Edits to a three-helix minibinder against a bacterial SET domain-containing protein

The target is a SET domain-containing protein from Pseudorhodoplanes, and the binder is a minibinder of 68 residues.

Target sequence: MAKAFRRPYRVGRSRTGLGGFATREIQKNELIDTYRGQMIDSKTADERDNRYMFEVNSRWTIDGSNRRNLARYFNHSCRPNAESDVKGHTVIIKARKKIQPGEEIVYDYGKDYFDIFLKPVGCKCDKCLEKRAAERAEKRAAAAGKKPTVKRGKVAGAKKAAPKKTKAVGAKKKKTTKKRK

Starting binder, the first parent sequence: MRRLTLAEFHRILAEEKPGSNGGKDPRNALRLFRRAERRAAKYELPPDVRADMERKKRRILRLVAAAQ

The predicted pose of the binder on its target:
């Protein structure tokens, strides 16, 4: 009986370009894919001009630039749900925890990569976005606590459902831009 | 030749994605950084970009040396 491996994900759009997205529930420790490509010595890899090199050890590197290597599209997260593992000369990608349909498959690229390559533009993974959103909310709460008390009988503690009773019609020219591309 | 801004250089860096060991293996980080350098070399590099590039490269080279 021939059994073809079926990838449990598809390539789709993420915040940073392309990413891998689960098409079904993926169990903890389940194989997601292998990192495919020509095995070359690391000196040859240093001479090739592509970004999809996966070092297996100090002598051997997989050139993952082949278009069939969909695992090259997995993005970084500071809260990964996948990880790579090297078994002999085979690189596998496996789930660190249960992954739900539609979740992006992400792994940790490492601290030095993060600090040098991602930190300058700001990491766009879910953990970092949530952290920045929480910091903005904290700053807004602190700023609101410092504002003069207005005779605002209507507690504008309402979320956003119906602020029909705005009292102070401030010029809100400072639109908060919450999203960057 | 167009001048490269610092923000554009940082974007070039962020487009370099490793296979998984980039930050855990400084040699991979060096490989990716050299790719970014070659892409940046297509532009005129102002002093602020060159200084940032040199600082980051020195950091990577220290990491490579420490991993020996």
């Amino acid at each position: 009986m021939a059994k073809a491996f079926r990838r449990p994900y598809r390539v789709g759009r993420s915040r940073t370009g392309l990413g891998g997205f689960a098409t079904r529930e993926i169990q903890k420790n389940e194989l997601i894919d292998t990192y495919r490509g020509q095995m070359i010595d690391s000196k040859t890899a240093d001479e090739r001009d592509n970004r999809y090199m996966f070092e297996v050890n100090s002598r051997w590197t997989i050139d993952g630039s082949n278009r069939r290597n969909l695992a090259r599209y997995f993005n970084h997260s500071c809260r990964p749900n996948a990880e790579s593992d090297v078994k002999g000369h085979t690189v596998i990608i496996k789930a660190r925890k249960k992954i739900q349909p539609g979740e992006e498959i992400v792994y940790d690229y490492g601290k030095d990569y993060f600090d040098i390559f991602l930190k300058p533009v700001g990491c766009k993974c879910d953990k970092c976005l949530e952290k920045r959103a929480a910091e903005r909310a904290e700053k807004r709460a602190a700023a609101a606590g410092k504002k003069p008390t207005v005779k605002r009988g209507k507690v504008a503690g309402a979320k956003k459902a119906a602020p029909k009773k705005t009292k102070a019609v401030g010029a809100k020219k400072k639109k908060t831009t919450k999203k960057r591309k | 030749m167009r001048r490269l801004t610092l923000a554009e250089f940082h974007r070039i860096l962020a487009e370099e994605k490793p296979g998984s060991n980039g930050g855990k293996d400084p040699r991979n980080a060096l490989r990716l950084f050299r790719r970014a350098e070659r892409r940046a070399a297509k532009y005129e590099l102002p002093p602020d970009v060159r200084a940032d590039m040199e600082r980051k490269k020195r950091r990577i080279l220290r990491l490579v040396a420490a991993a020996q």

All structures and binding outcomes described here are predictions computed from modeled interfaces; none was measured.

The first mutant carried three edits: His10Leu in helix 1, Glu16Val in the loop that follows it, and Leu32Phe in helix 2. With all three swapped in, the binder was predicted to end up much weaker, so the parent sequence stood. In the parent, His10 touched the target's Pro120, the backbone of Glu16 hydrogen-bonded to Tyr113, and Leu32 lay against Arg51, Tyr113 and Phe117. The mutant's model was too uncertain to show what replaced these contacts, so the cause stays open.

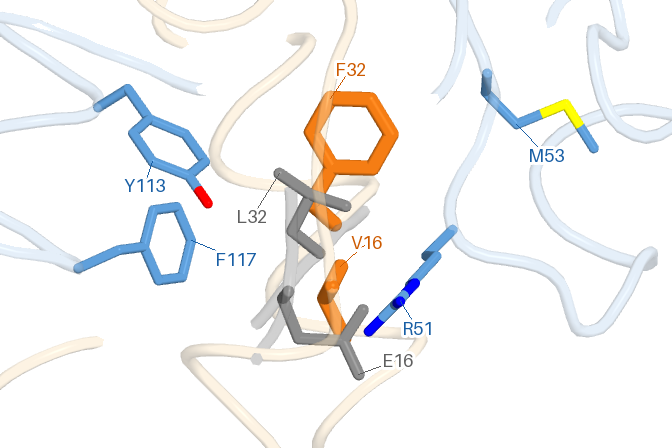
Close-up of Leu32Phe and Glu16Val near target residues Arg51, Met53, Tyr113 and Phe117, with old side chains gray, new ones orange and the target's residues blue. In every panel, a dashed line is a polar contact in that particular model; the text goes by what most predictions agree on, which may be fewer bonds.

The next mutant changed three residues of helix 2: Arg31Lys, Leu32Val and Arg38Phe. Their computed effect on binding, relative to the parent sequence, was to reduce it, and they were dropped. Arg31 and Arg38 had formed salt bridges with the target's Asp46 and Asp49. Lys31 still touched Asp46 but without the salt bridge, Phe38 found no steady partner, and the smaller Val32 kept only Phe117. The loss of charge pairing with the two aspartates may explain the result, though the edits were not separated.

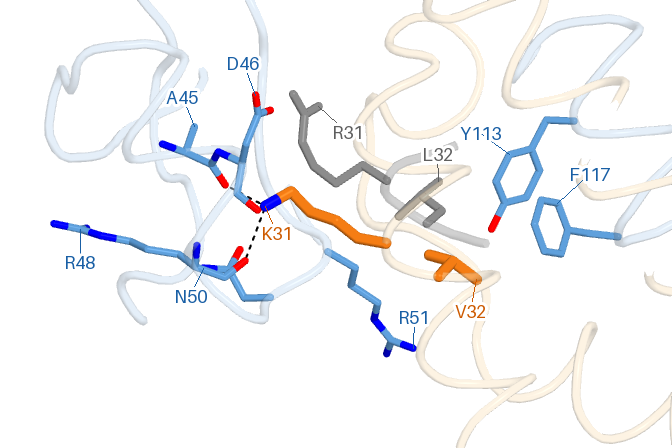
Close-up of Arg31Lys and Leu32Val near target residues Ala45, Asp46, Arg48, Asn50, Arg51, Tyr113 and Phe117.

A single edit followed, Asn28Asp, also in helix 2. The complex was predicted to form about as readily as before, and the parent sequence was kept. Asn28 had only grazed the target's Glu55. The side chain of Asp28 hydrogen-bonded to the backbone of Glu55, but it also brought a second negative charge close to that residue. The gain and the repulsion probably offset each other.

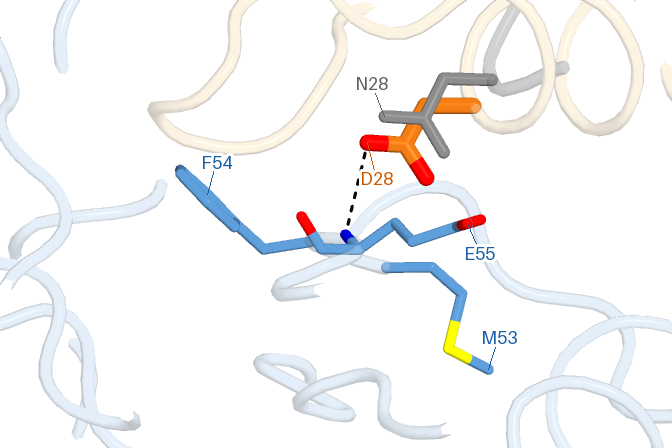
Close-up of Asn28Asp near target residues Met53, Phe54 and Glu55.

Another mutant combined Asn21Tyr in the loop before helix 2 with Arg27Ser and Arg35Trp in helix 2. Predicted binding to the target went down, and none of the three was retained. Tyr21 left Phe54 for Tyr109 and Tyr113, and its backbone hydrogen-bonded to Tyr107. Ser27 exchanged a salt bridge with Asp46 for a hydrogen bond to Glu55. Trp35 still covered Asp49, Asn50 and Arg51 and added Phe117, but it could not keep Arg35's salt bridge with Asp49. Two lost charge pairs are a plausible reason, although the three edits cannot be told apart.

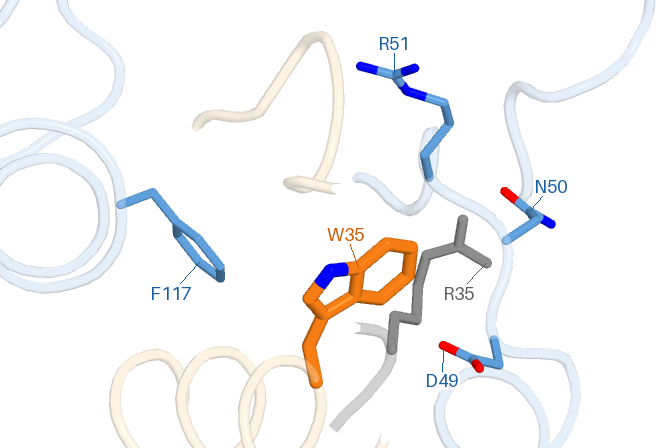
Close-up of Arg35Trp near target residues Asp49, Asn50, Arg51 and Phe117.

Leu45Phe was made alone, in the loop between helices 2 and 3. The modeled complex associated more readily than that of the parent sequence, and the edit was carried forward. Neither Leu45 nor Phe45 had steady contact with the target. Elsewhere, Lys24 came to rest on Tyr109 and Asp25 on Glu55, while a backbone hydrogen bond between Ala14 and Phe117 was lost. These contacts do not explain the gain; an effect within the binder itself is possible but was not shown.

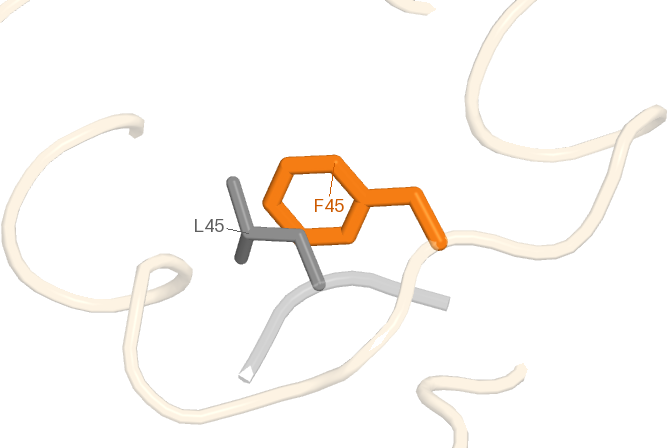
Close-up of Leu45Phe, where no target residue lies close enough to be drawn.

The next mutant joined His10Tyr in helix 1, Phe33Tyr in helix 2 and Arg59Leu in helix 3. Together these edits probably impaired binding, and by a large margin, so the parent sequence with Phe45 remained. Tyr10 still met Pro120, and Tyr33 still met Phe117. Arg59, however, had formed salt bridges with the target's Asp112 and Asp115, whereas Leu59 merely brushed Ile116. An uncharged side chain cannot pair with those aspartates, which may account for much of the loss, though this mutant alone could not prove it.

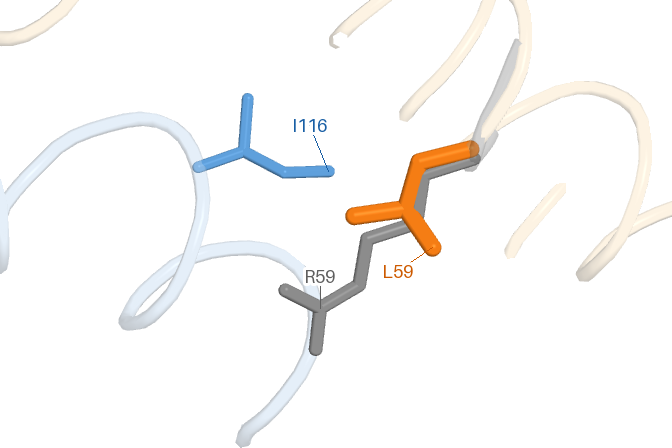
Close-up of Arg59Leu near target residue Ile116, with the old binder laid onto the new pose.

Arg59Asn then tested the same position by itself. Swapping it in was predicted to leave a much weaker binder, and it was rejected. The model gave no dependable placement for Asn59, so its new contacts cannot be described. Asparagine is polar but uncharged, so the likeliest reason is again the loss of a positive charge facing Asp112 and Asp115.

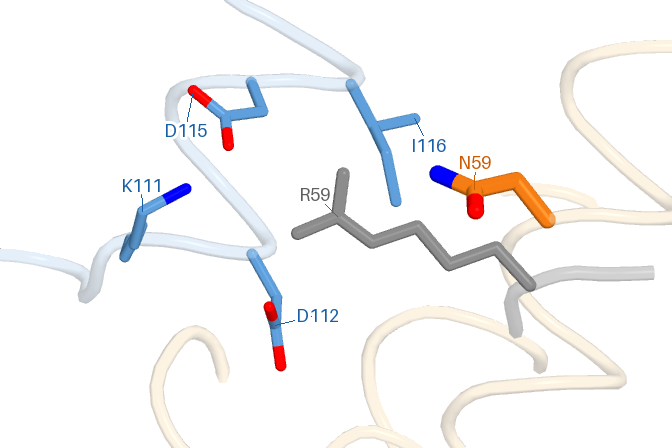
Close-up of Arg59Asn near target residues Lys111, Asp112, Asp115 and Ile116.

Ser20Pro, in the loop before helix 2, was paired with Ala29Met in helix 2. Relative to the parent sequence, the predicted effect of the pair was to improve binding, and both edits were carried forward. Pro20 gave up Ser20's backbone hydrogen bond to Tyr107 but kept contact with Tyr35, Phe54 and Tyr107 and added Ile93. Ala29 had scarcely reached Phe117; Met29 lay against Asp112, Tyr113 and Phe117. The added nonpolar surface probably suited this largely aromatic patch, but how much each edit contributed is unknown.

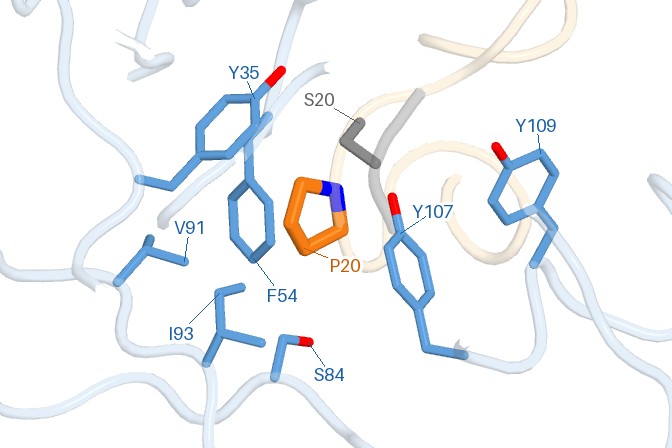
Close-up of Ser20Pro near target residues Tyr35, Phe54, Ser84, Val91, Ile93, Tyr107 and Tyr109.

A further mutant held Glu15Gln in helix 1, Lys24Met in the loop before helix 2 and Leu63Ile in helix 3. Its complex was expected to form less readily, and the parent sequence was unchanged. The backbone of residue 15 lost its hydrogen bond to the target's Arg51. Met24 gained a backbone-to-backbone hydrogen bond with Tyr109 but no longer lay along Tyr109 and Gly110 as Lys24 had. Ile63 kept Leu63's contact with Asp112. The lost bond to Arg51 may have mattered, but the edits were not tested apart.

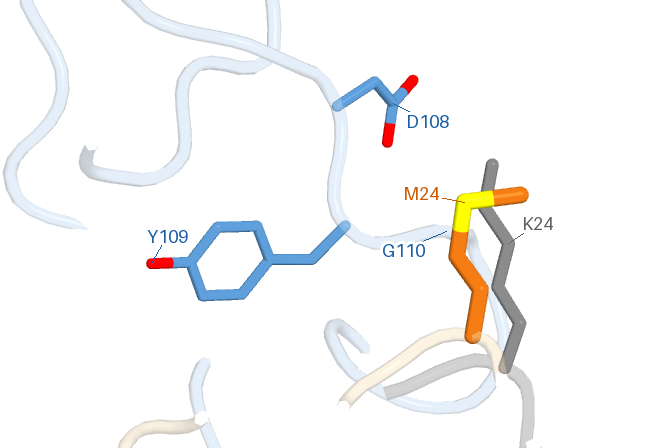
Close-up of Lys24Met near target residues Asp108, Tyr109 and Gly110.

Ala14Lys in helix 1 came together with Arg59His in helix 3. With both in place, predicted binding went down, and both were discarded. Lys14 kept Ala14's contact with Val121. His59 stayed against Ile116 but lost the salt bridges with Asp112 and Asp115. Histidine is mostly uncharged at neutral pH, so weaker charge pairing is a reasonable explanation, although Lys14 may also have contributed.

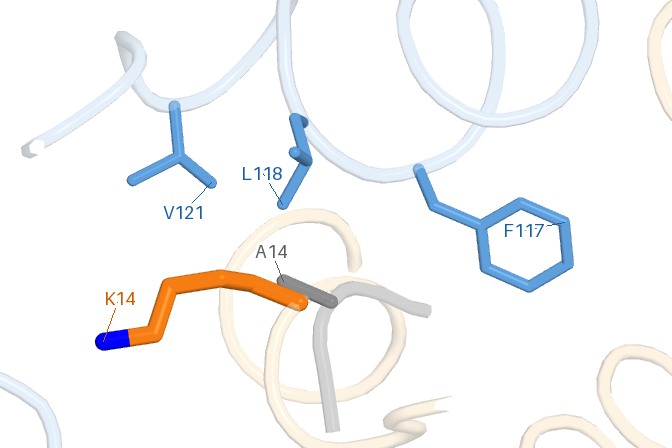
Close-up of Ala14Lys near target residues Phe117, Leu118 and Val121.

The following mutant combined Lys24Arg and Asp25Ser, neighbors in the loop before helix 2, with Glu54Arg in helix 3. The modeled complex associated more readily than the parent sequence's, and all three edits were carried forward. Arg24 formed a salt bridge with Asp108 and hydrogen-bonded to its backbone, while still touching Gly110. Asp25 had set a negative charge beside Glu55; Ser25 hydrogen-bonded to Glu55 instead. Relief of that repulsion probably helped. Position 54 had no steady target contact before or after, so its share cannot be judged.

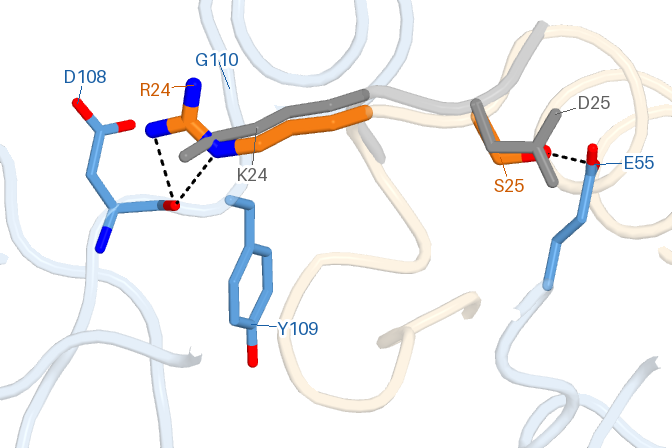
Close-up of Lys24Arg and Asp25Ser near target residues Glu55, Asp108, Tyr109 and Gly110.

Three arginines were then replaced at once: Arg31Thr and Arg35Gln in helix 2, and Arg59Thr in helix 3. The combination probably impaired binding severely, and the parent sequence held. Thr31 kept a hydrogen bond to Asp46 but lost the salt bridge there and the bond to Ser42's backbone. Gln35 hydrogen-bonded to the backbones of Arg48 and Asn50 but lost its salt bridge with Asp49. Thr59 retained only Ile116. Polar side chains without charge seem a poor substitute beside these acidic residues, though the three losses cannot be ranked.

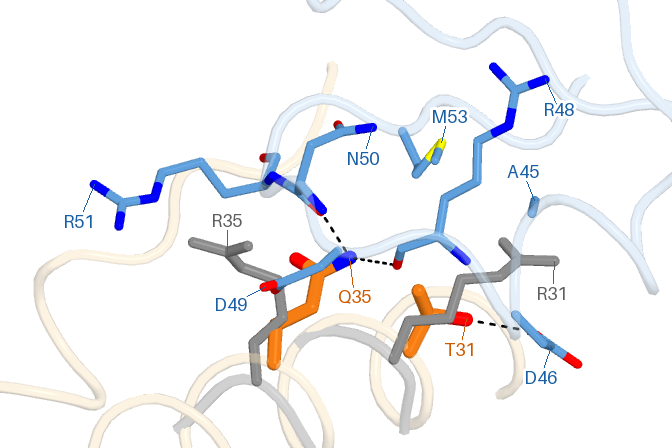
Close-up of Arg35Gln and Arg31Thr near target residues Ala45, Asp46, Arg48, Asp49, Asn50, Arg51 and Met53.

Lys56Arg, in helix 3, was tested alone. Swapping it in was predicted to leave a binder about as strong as the parent sequence, which was kept. Both side chains lay against Ile116, and Arg56 added a hydrogen bond to its backbone. Elsewhere, the backbones of Pro18 and Gly19 lost their hydrogen bonds to Tyr107. The edit preserved the charge, and its small gain may have been cancelled by those losses.

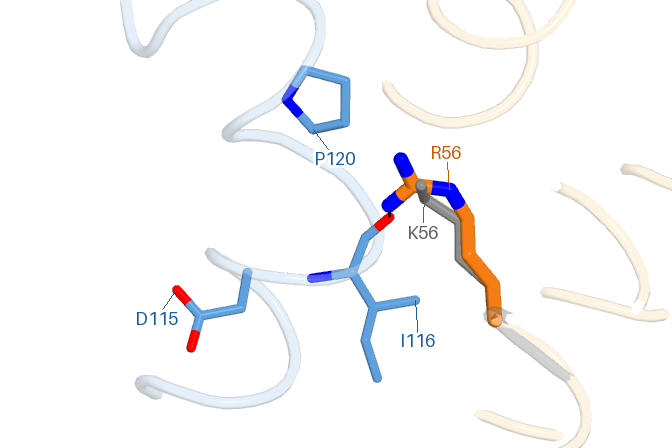
Close-up of Lys56Arg near target residues Asp115, Ile116 and Pro120.

Next came Lys17Glu, in the loop after helix 1, with Leu63Tyr in helix 3. The pair's predicted effect was to reduce binding greatly, and neither edit was kept. Lys17 had hydrogen-bonded to Asn75 and to the backbone of Tyr73 while resting on Tyr73 and Tyr109. Glu17 made only faint contacts with the residues around it. Tyr63 still touched Asp112. Loss of Lys17's hydrogen bonds is the clearer candidate, but a role for Tyr63 was not excluded.

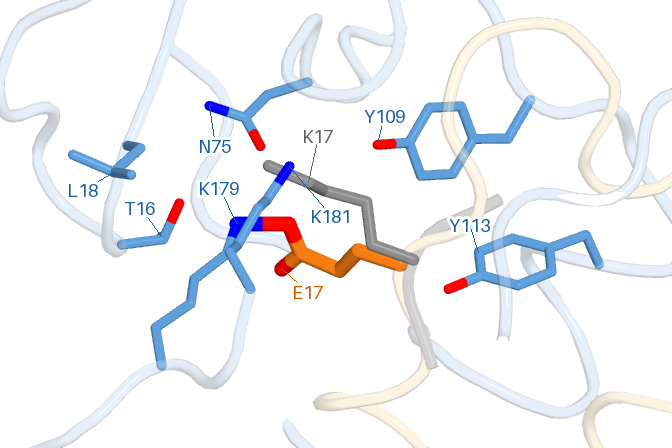
Close-up of Lys17Glu near target residues Thr16, Leu18, Asn75, Tyr109, Tyr113, Lys179 and Lys181.

Arg31Glu, in helix 2, was made by itself. The complex was predicted to form far less readily, and the edit was dropped. Arg31 had paired with Asp46, touched Ala45 and hydrogen-bonded to the backbone of Ser42. Glu31 held no steady contact with the target. Its negative charge would be expected to repel Asp46, where the arginine had attracted it.

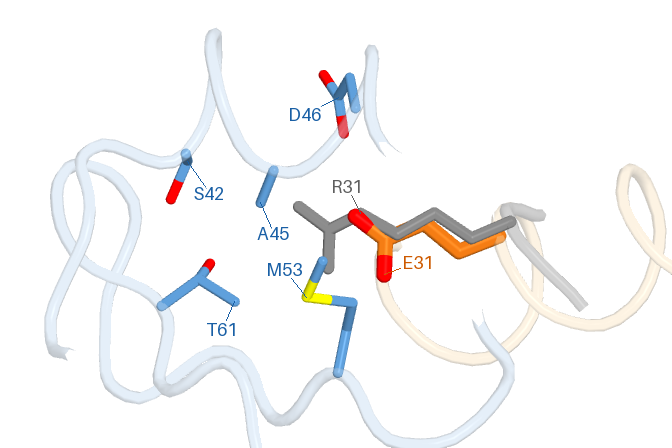
Close-up of Arg31Glu near target residues Ser42, Ala45, Asp46, Met53 and Thr61.

Arg31Lys returned, this time with Arg11Ser in helix 1. Predicted binding went down sharply, and the parent sequence stayed in place. Lys31 kept a salt bridge with Asp46, touched Met53 and hydrogen-bonded to Ala45's backbone, but it lost the bond to Ser42's. Position 11 only skimmed Val121 before and after. Positive charge at position 31 may therefore not be enough without arginine's other contacts, although Arg11Ser could have played a part.

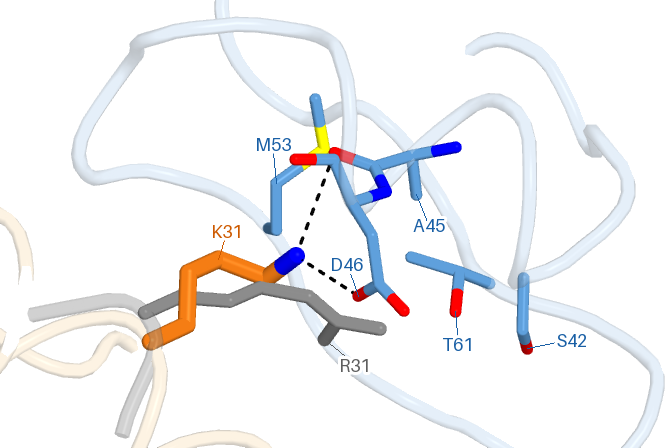
Close-up of Arg31Lys near target residues Ser42, Ala45, Asp46, Met53 and Thr61.

Glu15Asp in helix 1 was joined by Ser25Arg in the loop before helix 2. The modeled complex associated less readily than the parent sequence's, and both edits were set aside. Asp15 kept the backbone hydrogen bond to Arg51. Arg25 stayed on Glu55 and hydrogen-bonded to its backbone, which looks favorable in isolation. Yet Arg27 shifted toward Glu55, and both Arg27 and Arg31 lost contacts with Ser42. The bulkier Arg25 may have disturbed these neighbors.

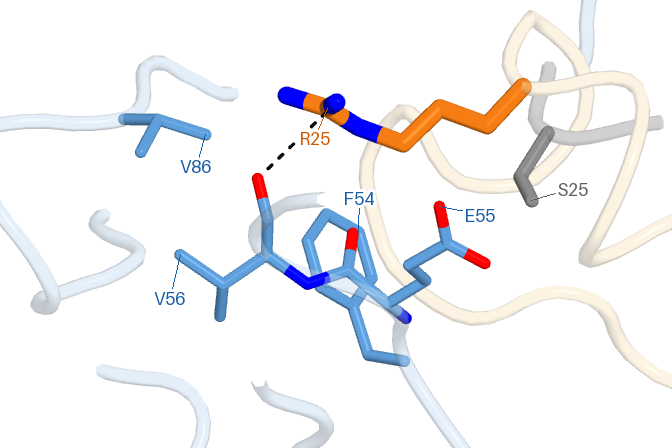
Close-up of Ser25Arg near target residues Phe54, Glu55, Val56 and Val86.

Arg35Lys, in helix 2, was again a single edit. It probably impaired binding, and by a large margin, so it was not adopted. Lys35 kept the salt bridge with Asp49 and the contact with Asn50, but lost the hydrogen bond to Asp49's backbone and the contact with Arg51. Arg31 also lost its bond to Ser42's backbone. Since the charge was preserved, the likely deficit lay in the additional contacts that arginine made.

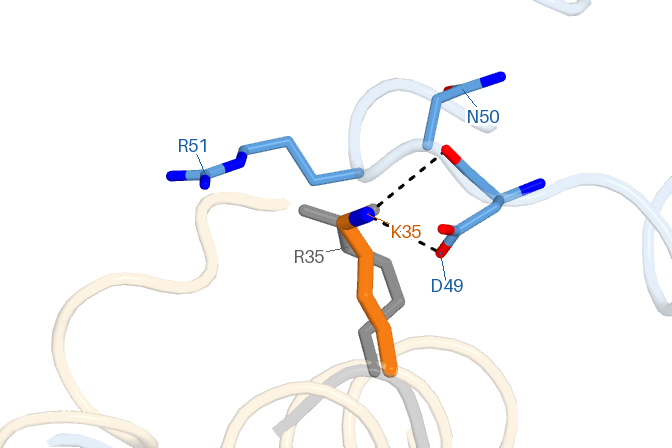
Close-up of Arg35Lys near target residues Asp49, Asn50 and Arg51.

With no later edit replacing it, the parent sequence carrying Ser20Pro, Lys24Arg, Asp25Ser, Ala29Met, Leu45Phe and Glu54Arg was the best overall, and its predicted binding was far stronger than that of the starting binder.

Final binder: MRRLTLAEFHRILAEEKPGPNGGRSPRNMLRLFRRAERRAAKYEFPPDVRADMRRKKRRILRLVAAAQ

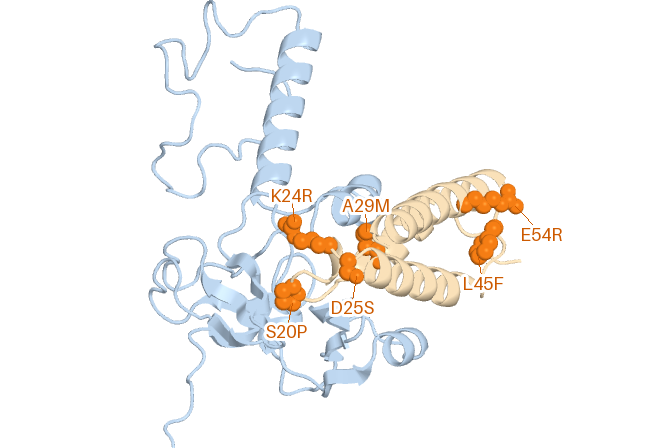
The whole final complex, with the target pale blue, the binder pale orange and the side chains that differ from the start shown as orange spheres.

Taken together, the predictions favor a binder that sets arginines against the target's acidic residues and nonpolar side chains against its aromatic ones. Position 59 should be arginine, facing Asp112 and Asp115: asparagine alone was costly, and leucine, histidine and threonine each appeared in weaker mutants. Position 35 also calls for arginine, since even lysine alone was much worse beside Asp49. Arginine is favored at position 31, near Asp46 and Ser42; glutamate there should be avoided, and lysine fared poorly in both combinations that included it.

Around Phe117 and Tyr113, Leu32 and Met29 supply nonpolar contact, and Pro20 does the same near Phe54 and Tyr107. In the loops, Lys17 suits Asn75 and Tyr73, Arg24 suits Asp108, and a small polar serine at position 25 sits well beside Glu55, where a negative charge is best avoided. The support for these loop and nonpolar choices comes from combined edits, so it is less certain. Positions 28 and 56 tolerated the single changes tried. Phe45 is favored too, but for reasons the contacts do not reveal.